Engineer: The target is the sugar-specific transcriptional regulator TrmB from Halobacteria, possibly just one domain of it: MLAGTPTVVEIVDTLLDLPARRESDESELAELAGVSRRSAQSHTETLVRAGVLTEVPGTTPQRYRVDEDSEVVEHLWELDAAVARSGPTRD

The starting minibinder is: MSELERKVEKALRERFPGVEIKATEYPLKEGRFEIVVTARTRDKNGNLKEFEFALRYFQSSPNVPESIFREKIKRGKSIIKRRLQ

Predicted structure:
């Protein structure tokens, strides 16, 4: 779970809503998530190592996309879907 | 255009009638897919504002259960509302 770290949570929440094909540099990610550019920069490396983002080769400035091939992203998307379904007040 | 694309556009246009909505289905791996929504509107000065997001589905289109459809539309409405603020 990513709860308890507001900046990382805001970034991941933003990433989960981006089209899988969307390529973004750090400035665009910061703007989309509503965080400072320095904050986006500091978390981007962690998110690449964690398998949430992947680097788009040959781009300057470096662009990133959601790593749709990683198990981490698959589980994040499935978790997001499960939370939507598991509303305990179905009736 | 698929039936799901049409349903998403209709639901979002109904909530945001001043916003131009386009929904396009794209495949993901292993039979999953996403609906990419592009929203366009104009501010008070006539300047174009455009943004996009994805609603993800883990079922084969077009047989999305109504409860899942409603939850994804609720998510889409929340996203658009936040971006229009």
């Amino acid at each position: 779970m990513l709860a308890g770290t507001p900046t990382v949570v805001e970034i991941v929440d933003t990433l989960l809503d981006l089209p899988a094909r969307r390529e973004s540099d750090e400035s665009e990610l910061a703007e989309l998530a509503g965080v400072s550019r320095r904050s986006a920069q500091s978390h981007t490396e962690t998110l690449v190592r964690a398998g949430v983002l992947t680097e788009v080769p040959g781009t300057t400035p470096q662009r990133y996309r959601v790593d749709e091939d990683s198990e981490v992203v698959e589980h994040l998307w499935e978790l997001d879907a499960a939370v939507a379904r598991s509303g305990p007040t179905r009736d | 255009m698929s039936e799901l694309e049409r349903k998403v556009e209709k639901a979002l246009r109904e909530r945001f009638p001043g916003v131009e909505i386009k929904a396009t289905e794209y495949p993901l791996k292993e039979g999953r897919f996403e609906i990419v929504v592009t929203a366009r509107t104009r501010d008070k000065n006539g300047n174009l504002k455009e943004f996009e997001f994805a609603l993800r589905y883990f079922q084969s289109s077009p047989n999305v259960p109504e409860s899942i459809f409603r939850e994804k539309i609720k998510r889409g409405k929340s996203i658009i509302k936040r971006r229009l603020q």

Analyst: Every structure and outcome here is computed rather than measured, so any statement about binding is a prediction.

Engineer: The first candidate changes the binder's glutamate 34 to isoleucine and arginine 56 to leucine. On the target, Glu34 rests against Pro19 and hydrogen-bonds to the Ala20 backbone, while Arg56 bonds to the backbone of Leu16 and Leu18 and lies against Trp77. What happens?

Analyst: It scores far below the starting design, with no reliable placement on the target. Neither new side chain can form hydrogen bonds, which may explain it, though the swaps can't be judged separately.

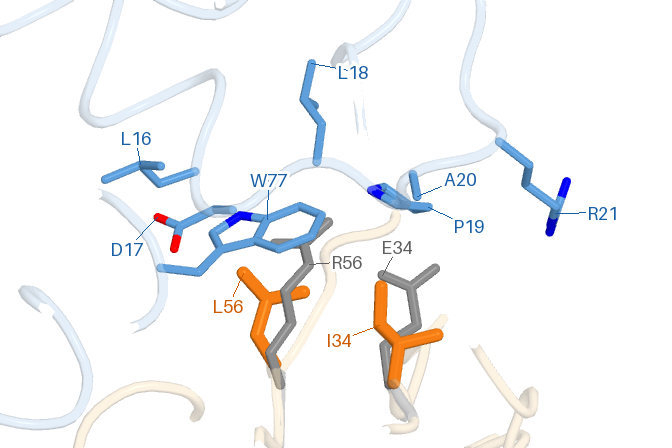
Arginine 56 to leucine and glutamate 34 to isoleucine, overlaid on the earlier pose near target Leu16 to Arg21 and Trp77, with old side chains gray, new ones orange and target residues blue. Dashes in these pictures mark polar contacts in a single prediction; the description keeps to bonds found in a majority of the models.

Engineer: What about tyrosine 26 to leucine with isoleucine 68 to aspartate? Tyr26 leans on the target's Arg21, and Ile68 on its Arg85.

Analyst: The modelled interaction gets stronger, and this becomes the parent, the design that further swaps build on. Leu26 only grazes Arg21, and Asp68 has no lasting contact, so the contacts don't explain the gain.

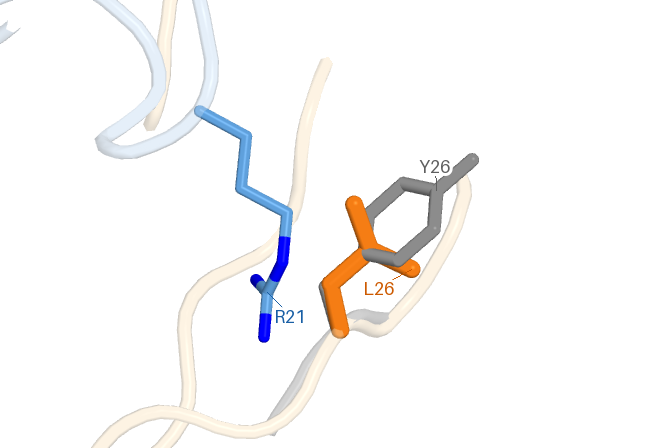
Tyrosine 26 to leucine, beside target Arg21.

Engineer: Next is proline 62 to glutamate, in a binder loop with no steady hold on the target.

Analyst: That gives a predicted gain and becomes the parent. Glu62 also stays clear, but the binder's Tyr57 now meets target Trp77 and Glu78, while some other contacts fade. The effect is probably indirect, perhaps through a more flexible loop.

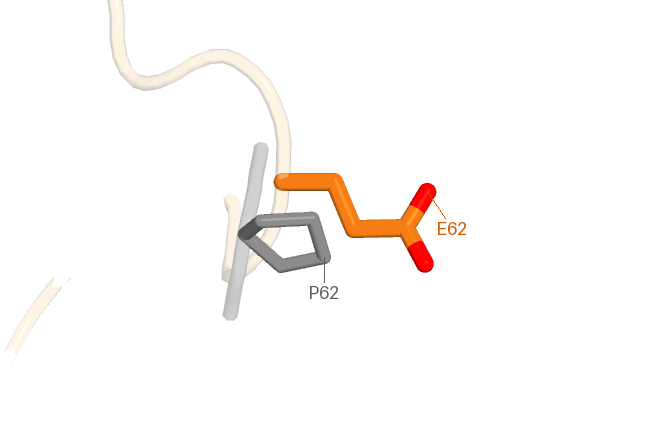
Proline 62 to glutamate, with no target residue near enough to draw.

Engineer: Take tyrosine 57 to phenylalanine and arginine 83 to valine. Tyr57, on the third strand, covers the target's Trp77, Glu78 and Ala81. Arg83, on the second helix, brushes the target's Leu18 and Leu32.

Analyst: This scores below the parent. Neither new residue keeps a stable contact, and binder Arg75 loses its salt bridge to target Asp80. The missing tyrosine hydroxyl could matter, but so could the missing arginine.

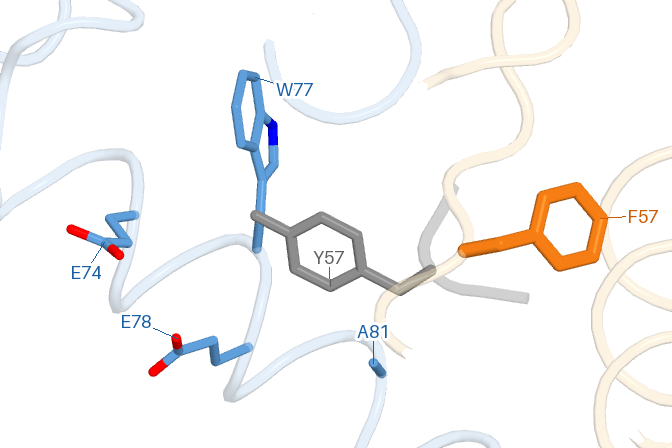
Tyrosine 57 to phenylalanine, near target Glu74, Trp77, Glu78 and Ala81.

Engineer: And aspartate 68 to isoleucine alone? Asp68 has no regular partner on the target.

Analyst: The result is a predicted loss, so Asp68 stays. Ile68 just skims target Arg85. Binder Arg32 picks up target Glu74, while binder Tyr57 leaves Trp77 and Glu78, a trade that may be unfavorable.

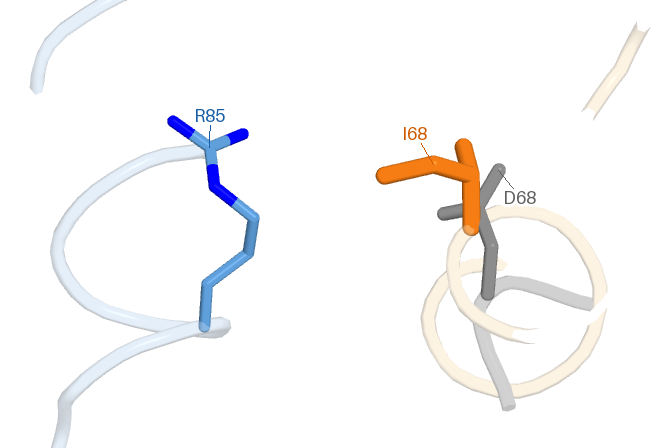
Aspartate 68 to isoleucine, beside target Arg85.

Engineer: How does arginine 56 to phenylalanine fare? Arg56, on the third strand, still bonds to the target's Leu16 and Leu18 backbone and touches Trp77.

Analyst: The modelled interaction gets much weaker. Phe56 finds no lasting contact, even with Trp77. This swap stands alone, so it shows that the arginine matters, probably because it donates hydrogen bonds to backbone carbonyls, which a phenyl ring cannot do.

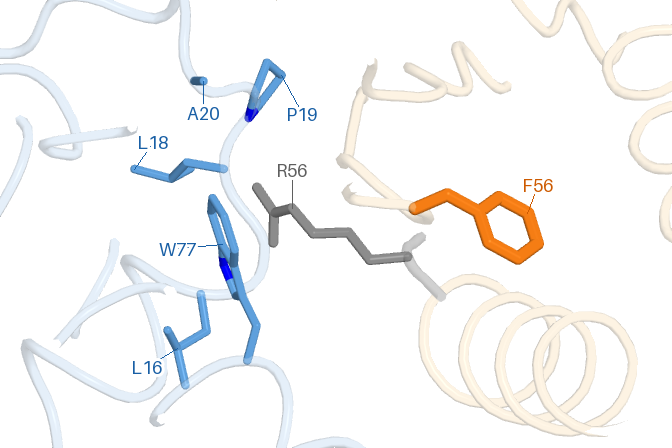
Arginine 56 to phenylalanine, near target Leu16, Leu18, Pro19, Ala20 and Trp77.

Engineer: Now leucine 26 to isoleucine with tyrosine 57 to phenylalanine. In this parent, Leu26 sits against target Arg21, and Tyr57 against Trp77, Glu78 and Ala81.

Analyst: It comes in below the parent. Ile26 hardly reaches Arg21, and Phe57 again loses its contacts, although binder Phe58 gains Trp77 and Ala81. Both candidates with Phe57 show a predicted loss, which casts suspicion on it without isolating it.

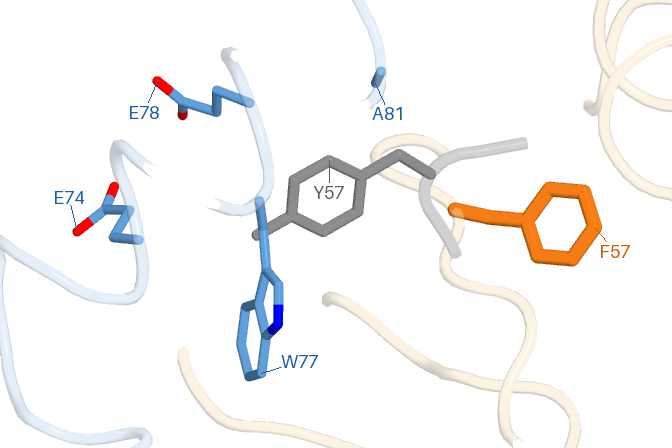
Tyrosine 57 to phenylalanine, with target Glu74, Trp77, Glu78 and Ala81.

Engineer: Suppose we change glutamate 34 to serine and arginine 56 to tyrosine. Glu34 contacts the target's Pro19 and Ala20, bonding to the Ala20 backbone, and Arg56 holds Leu16, Leu18 and Trp77.

Analyst: The predicted loss is large, and no dependable pose emerges. Both replacements can hydrogen-bond, but their hydroxyls presumably lack the reach or geometry of the charged originals.

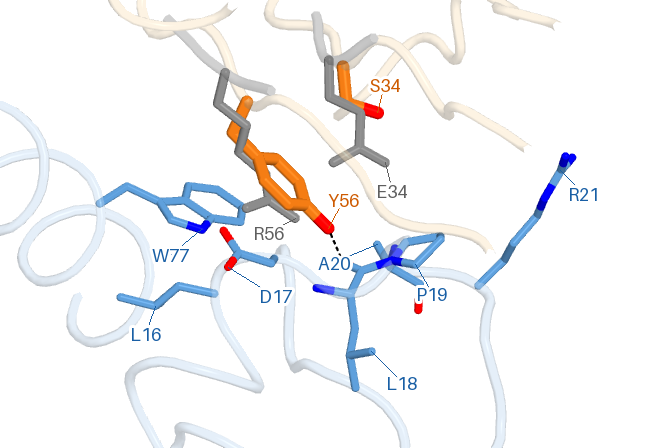
Arginine 56 to tyrosine and glutamate 34 to serine, near target Leu16 to Arg21 and Trp77.

Engineer: What of leucine 26 to glutamate and serine 60 to alanine? Leu26 touches target Arg21, while Ser60, in a loop, has no consistent partner.

Analyst: The candidate scores level with the parent, which stays. Glu26 forms a salt bridge with Arg21, and Ala60 remains off the target. The new charge pair may only replace what the leucine's packing provides.

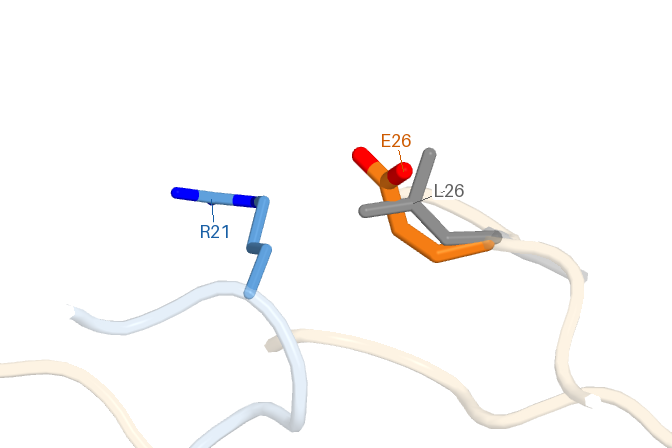
Leucine 26 to glutamate, beside target Arg21.

Engineer: Consider arginine 32 to leucine with aspartate 68 to isoleucine. Arg32, on the second strand, forms a salt bridge with target Glu78, and Asp68 has no firm contact.

Analyst: The modelled interaction gets stronger, making this the parent. Binder Leu32 settles against target Trp77, and Ile68 against Arg85. Binder Leu28 also gains target Ala20, and Lys29 pairs with Glu74, while Tyr57 leaves Trp77. Ile68 alone gives a predicted loss on the same parent, so Leu32 makes the difference, plausibly because a nonpolar side chain suits the tryptophan ring.

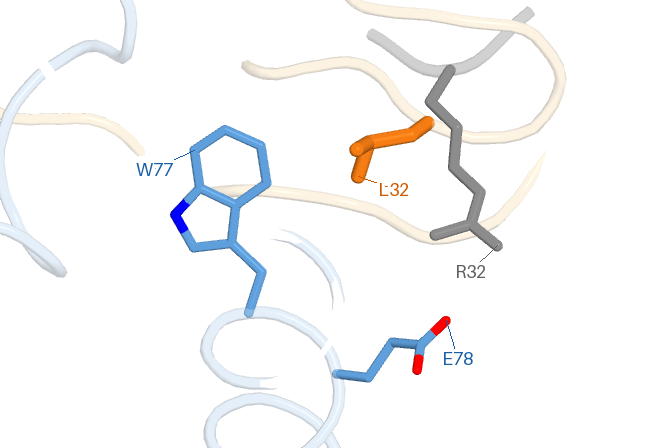
Arginine 32 to leucine, near target Trp77 and Glu78.

Engineer: Then leucine 28 to serine and glutamate 71 to leucine? Leu28, on the first strand, touches the target's Ala20 and Trp77. Glu71, on the second helix, rests on its Ala84.

Analyst: That scores far below the parent. Ser28 hydrogen-bonds to target Glu68 instead, and Leu71 touches Ala84 and Arg85. Uncovering Trp77 is a plausible cost, but losing the glutamate may contribute too.

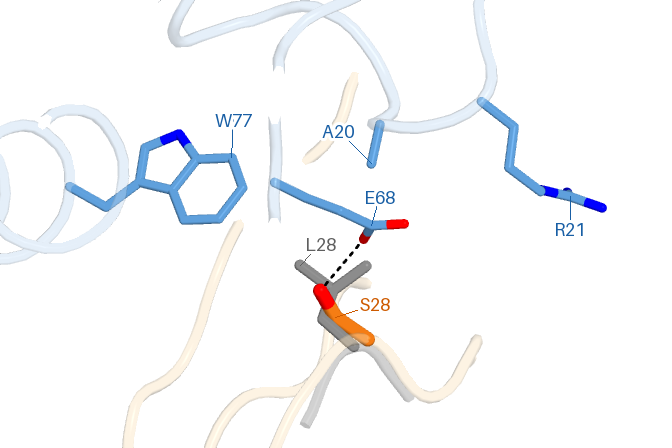
Leucine 28 to serine, with target Ala20, Arg21, Glu68 and Trp77.

Engineer: Here are phenylalanine 58 to histidine and glutamate 71 to phenylalanine. Phe58 reaches from a loop to target Trp77, Glu78 and Ala81, and Glu71 contacts Ala84.

Analyst: They bring a large predicted loss. His58 retains only Glu78, Phe71 stays on Ala84, and new salt bridges elsewhere don't compensate. The smaller, more polar histidine may cover this helix poorly, although either swap could be responsible.

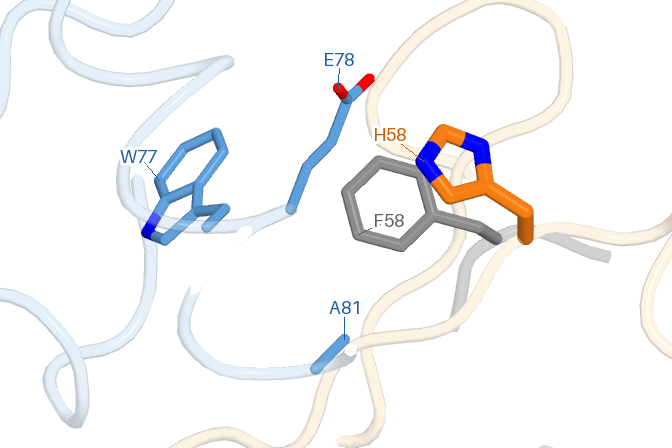
Phenylalanine 58 to histidine, near target Trp77, Glu78 and Ala81.

Engineer: How about lysine 29 to aspartate and glutamate 52 to methionine? Lys29 pairs with the target's Glu74, while Glu52 pairs with its Arg22 and lies against Pro19.

Analyst: The modelled interaction gets far weaker. Met52 keeps Pro19, but both salt bridges disappear, and Asp29 sits near the target's acidic Glu68 and Asp69. Lost attraction and added repulsion probably combine.

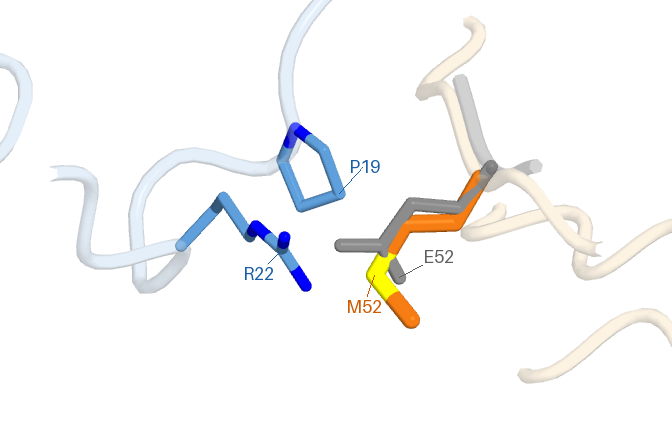
Glutamate 52 to methionine, beside target Pro19 and Arg22.

Engineer: And proline 27 to aspartate? Pro27 hydrogen-bonds through its backbone to target Arg21.

Analyst: The prediction is essentially unchanged, and the parent stays. Asp27 makes only glancing contact with Arg21, which suggests that the original bond contributes little.

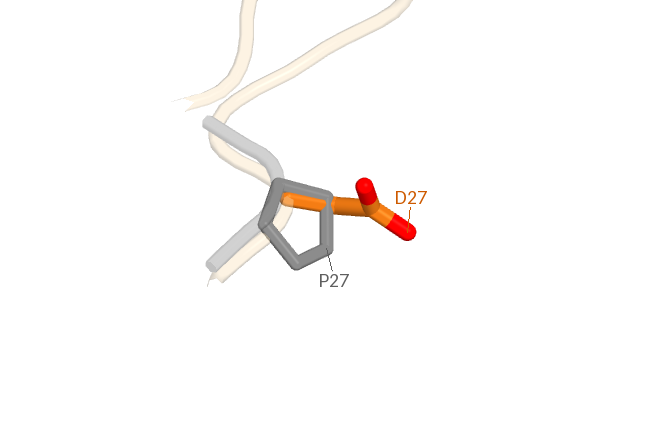
Proline 27 to aspartate, with no target residue close enough to show.

Engineer: Take glutamate 34 to arginine with glutamate 71 to glycine. Glu34 meets target Pro19 and the Ala20 backbone, and Glu71 meets Ala84.

Analyst: This falls far below the parent, without a trustworthy pose. Arginine can't accept a backbone hydrogen bond as glutamate can, and glycine may loosen the binder's helix. Either could account for it.

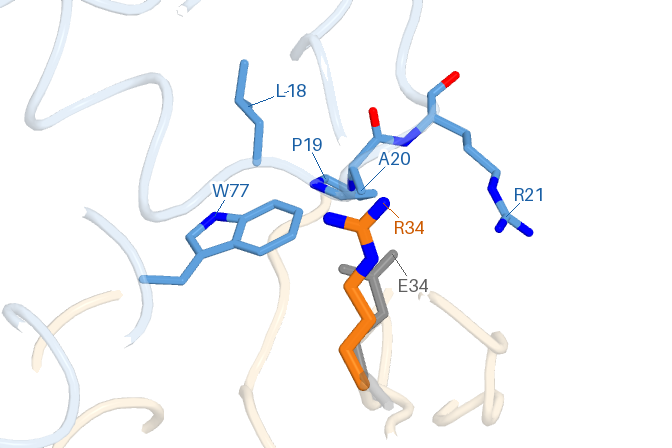
Glutamate 34 to arginine, overlaid on the earlier pose near target Leu18 to Arg21 and Trp77.

Engineer: What about leucine 32 to phenylalanine and arginine 56 to isoleucine? Both old residues touch target Trp77, and Arg56 also bonds to the Leu16 and Leu18 backbone.

Analyst: There is a large predicted loss, and the binder shifts position. Both new residues touch Trp77, and Phe32 adds Glu78, but the backbone bonds vanish and binder Phe58 leaves Trp77 and Glu78. That fits the other Arg56 replacements, though the bulkier Phe32 may share the blame.

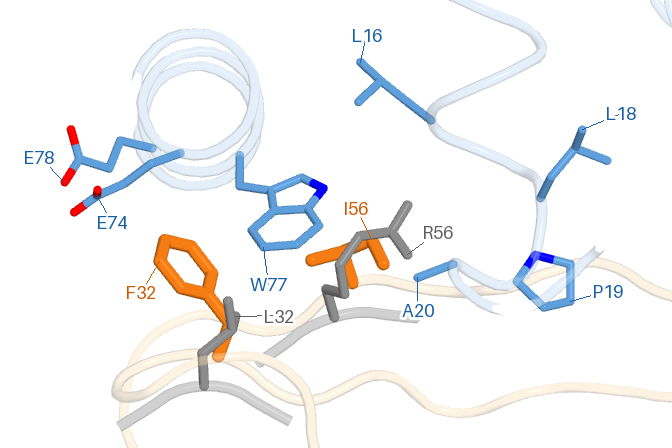
Arginine 56 to isoleucine and leucine 32 to phenylalanine, near target Leu16, Leu18 to Ala20, Glu74, Trp77 and Glu78.

Engineer: Which design comes out best overall?

Analyst: The one carrying tyrosine 26 to leucine, arginine 32 to leucine and proline 62 to glutamate, with position 68 back at isoleucine. It scores far above the start, with a confidently predicted interface. Its sequence is: MSELERKVEKALRERFPGVEIKATELPLKEGLFEIVVTARTRDKNGNLKEFEFALRYFQSSENVPESIFREKIKRGKSIIKRRLQ

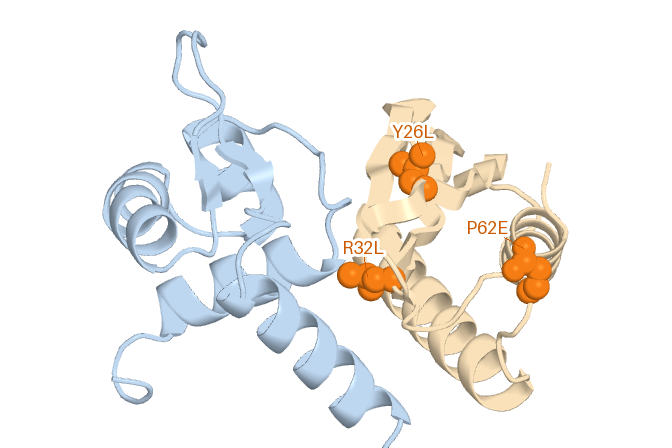
The final complex, with the target pale blue, the binder pale orange and side chains that differ from the start as orange spheres.

Engineer: So what does this target want from a binder?

Analyst: The predictions favor polar anchors along the target's stretch from Leu16 to Arg22. The clearest is binder Arg56, bonding to the Leu16 and Leu18 backbone. Binder Glu34 bonds to Ala20 and Glu52 pairs with Arg22, though the evidence for both comes from paired swaps. Binder Val36 and Ala54 help enclose Pro19.

They also favor nonpolar cover for target Trp77, from binder Leu28, Leu32 and Phe58, with matching charges nearby: binder Lys29 against Glu74, and Arg75 and Arg82 against Asp17. Binder Ile68 and Glu71 rest on target Arg85 and Ala84, and every candidate replacing Glu71 shows a large predicted loss, always alongside another swap. Binder positions 26 and 27 appear more tolerant.

The predictions argue against replacing Arg56 with an aliphatic or aromatic residue and, less firmly, against small or polar residues at binder positions 28 and 58, or an acid at 29 facing the target's Glu68 and Asp69.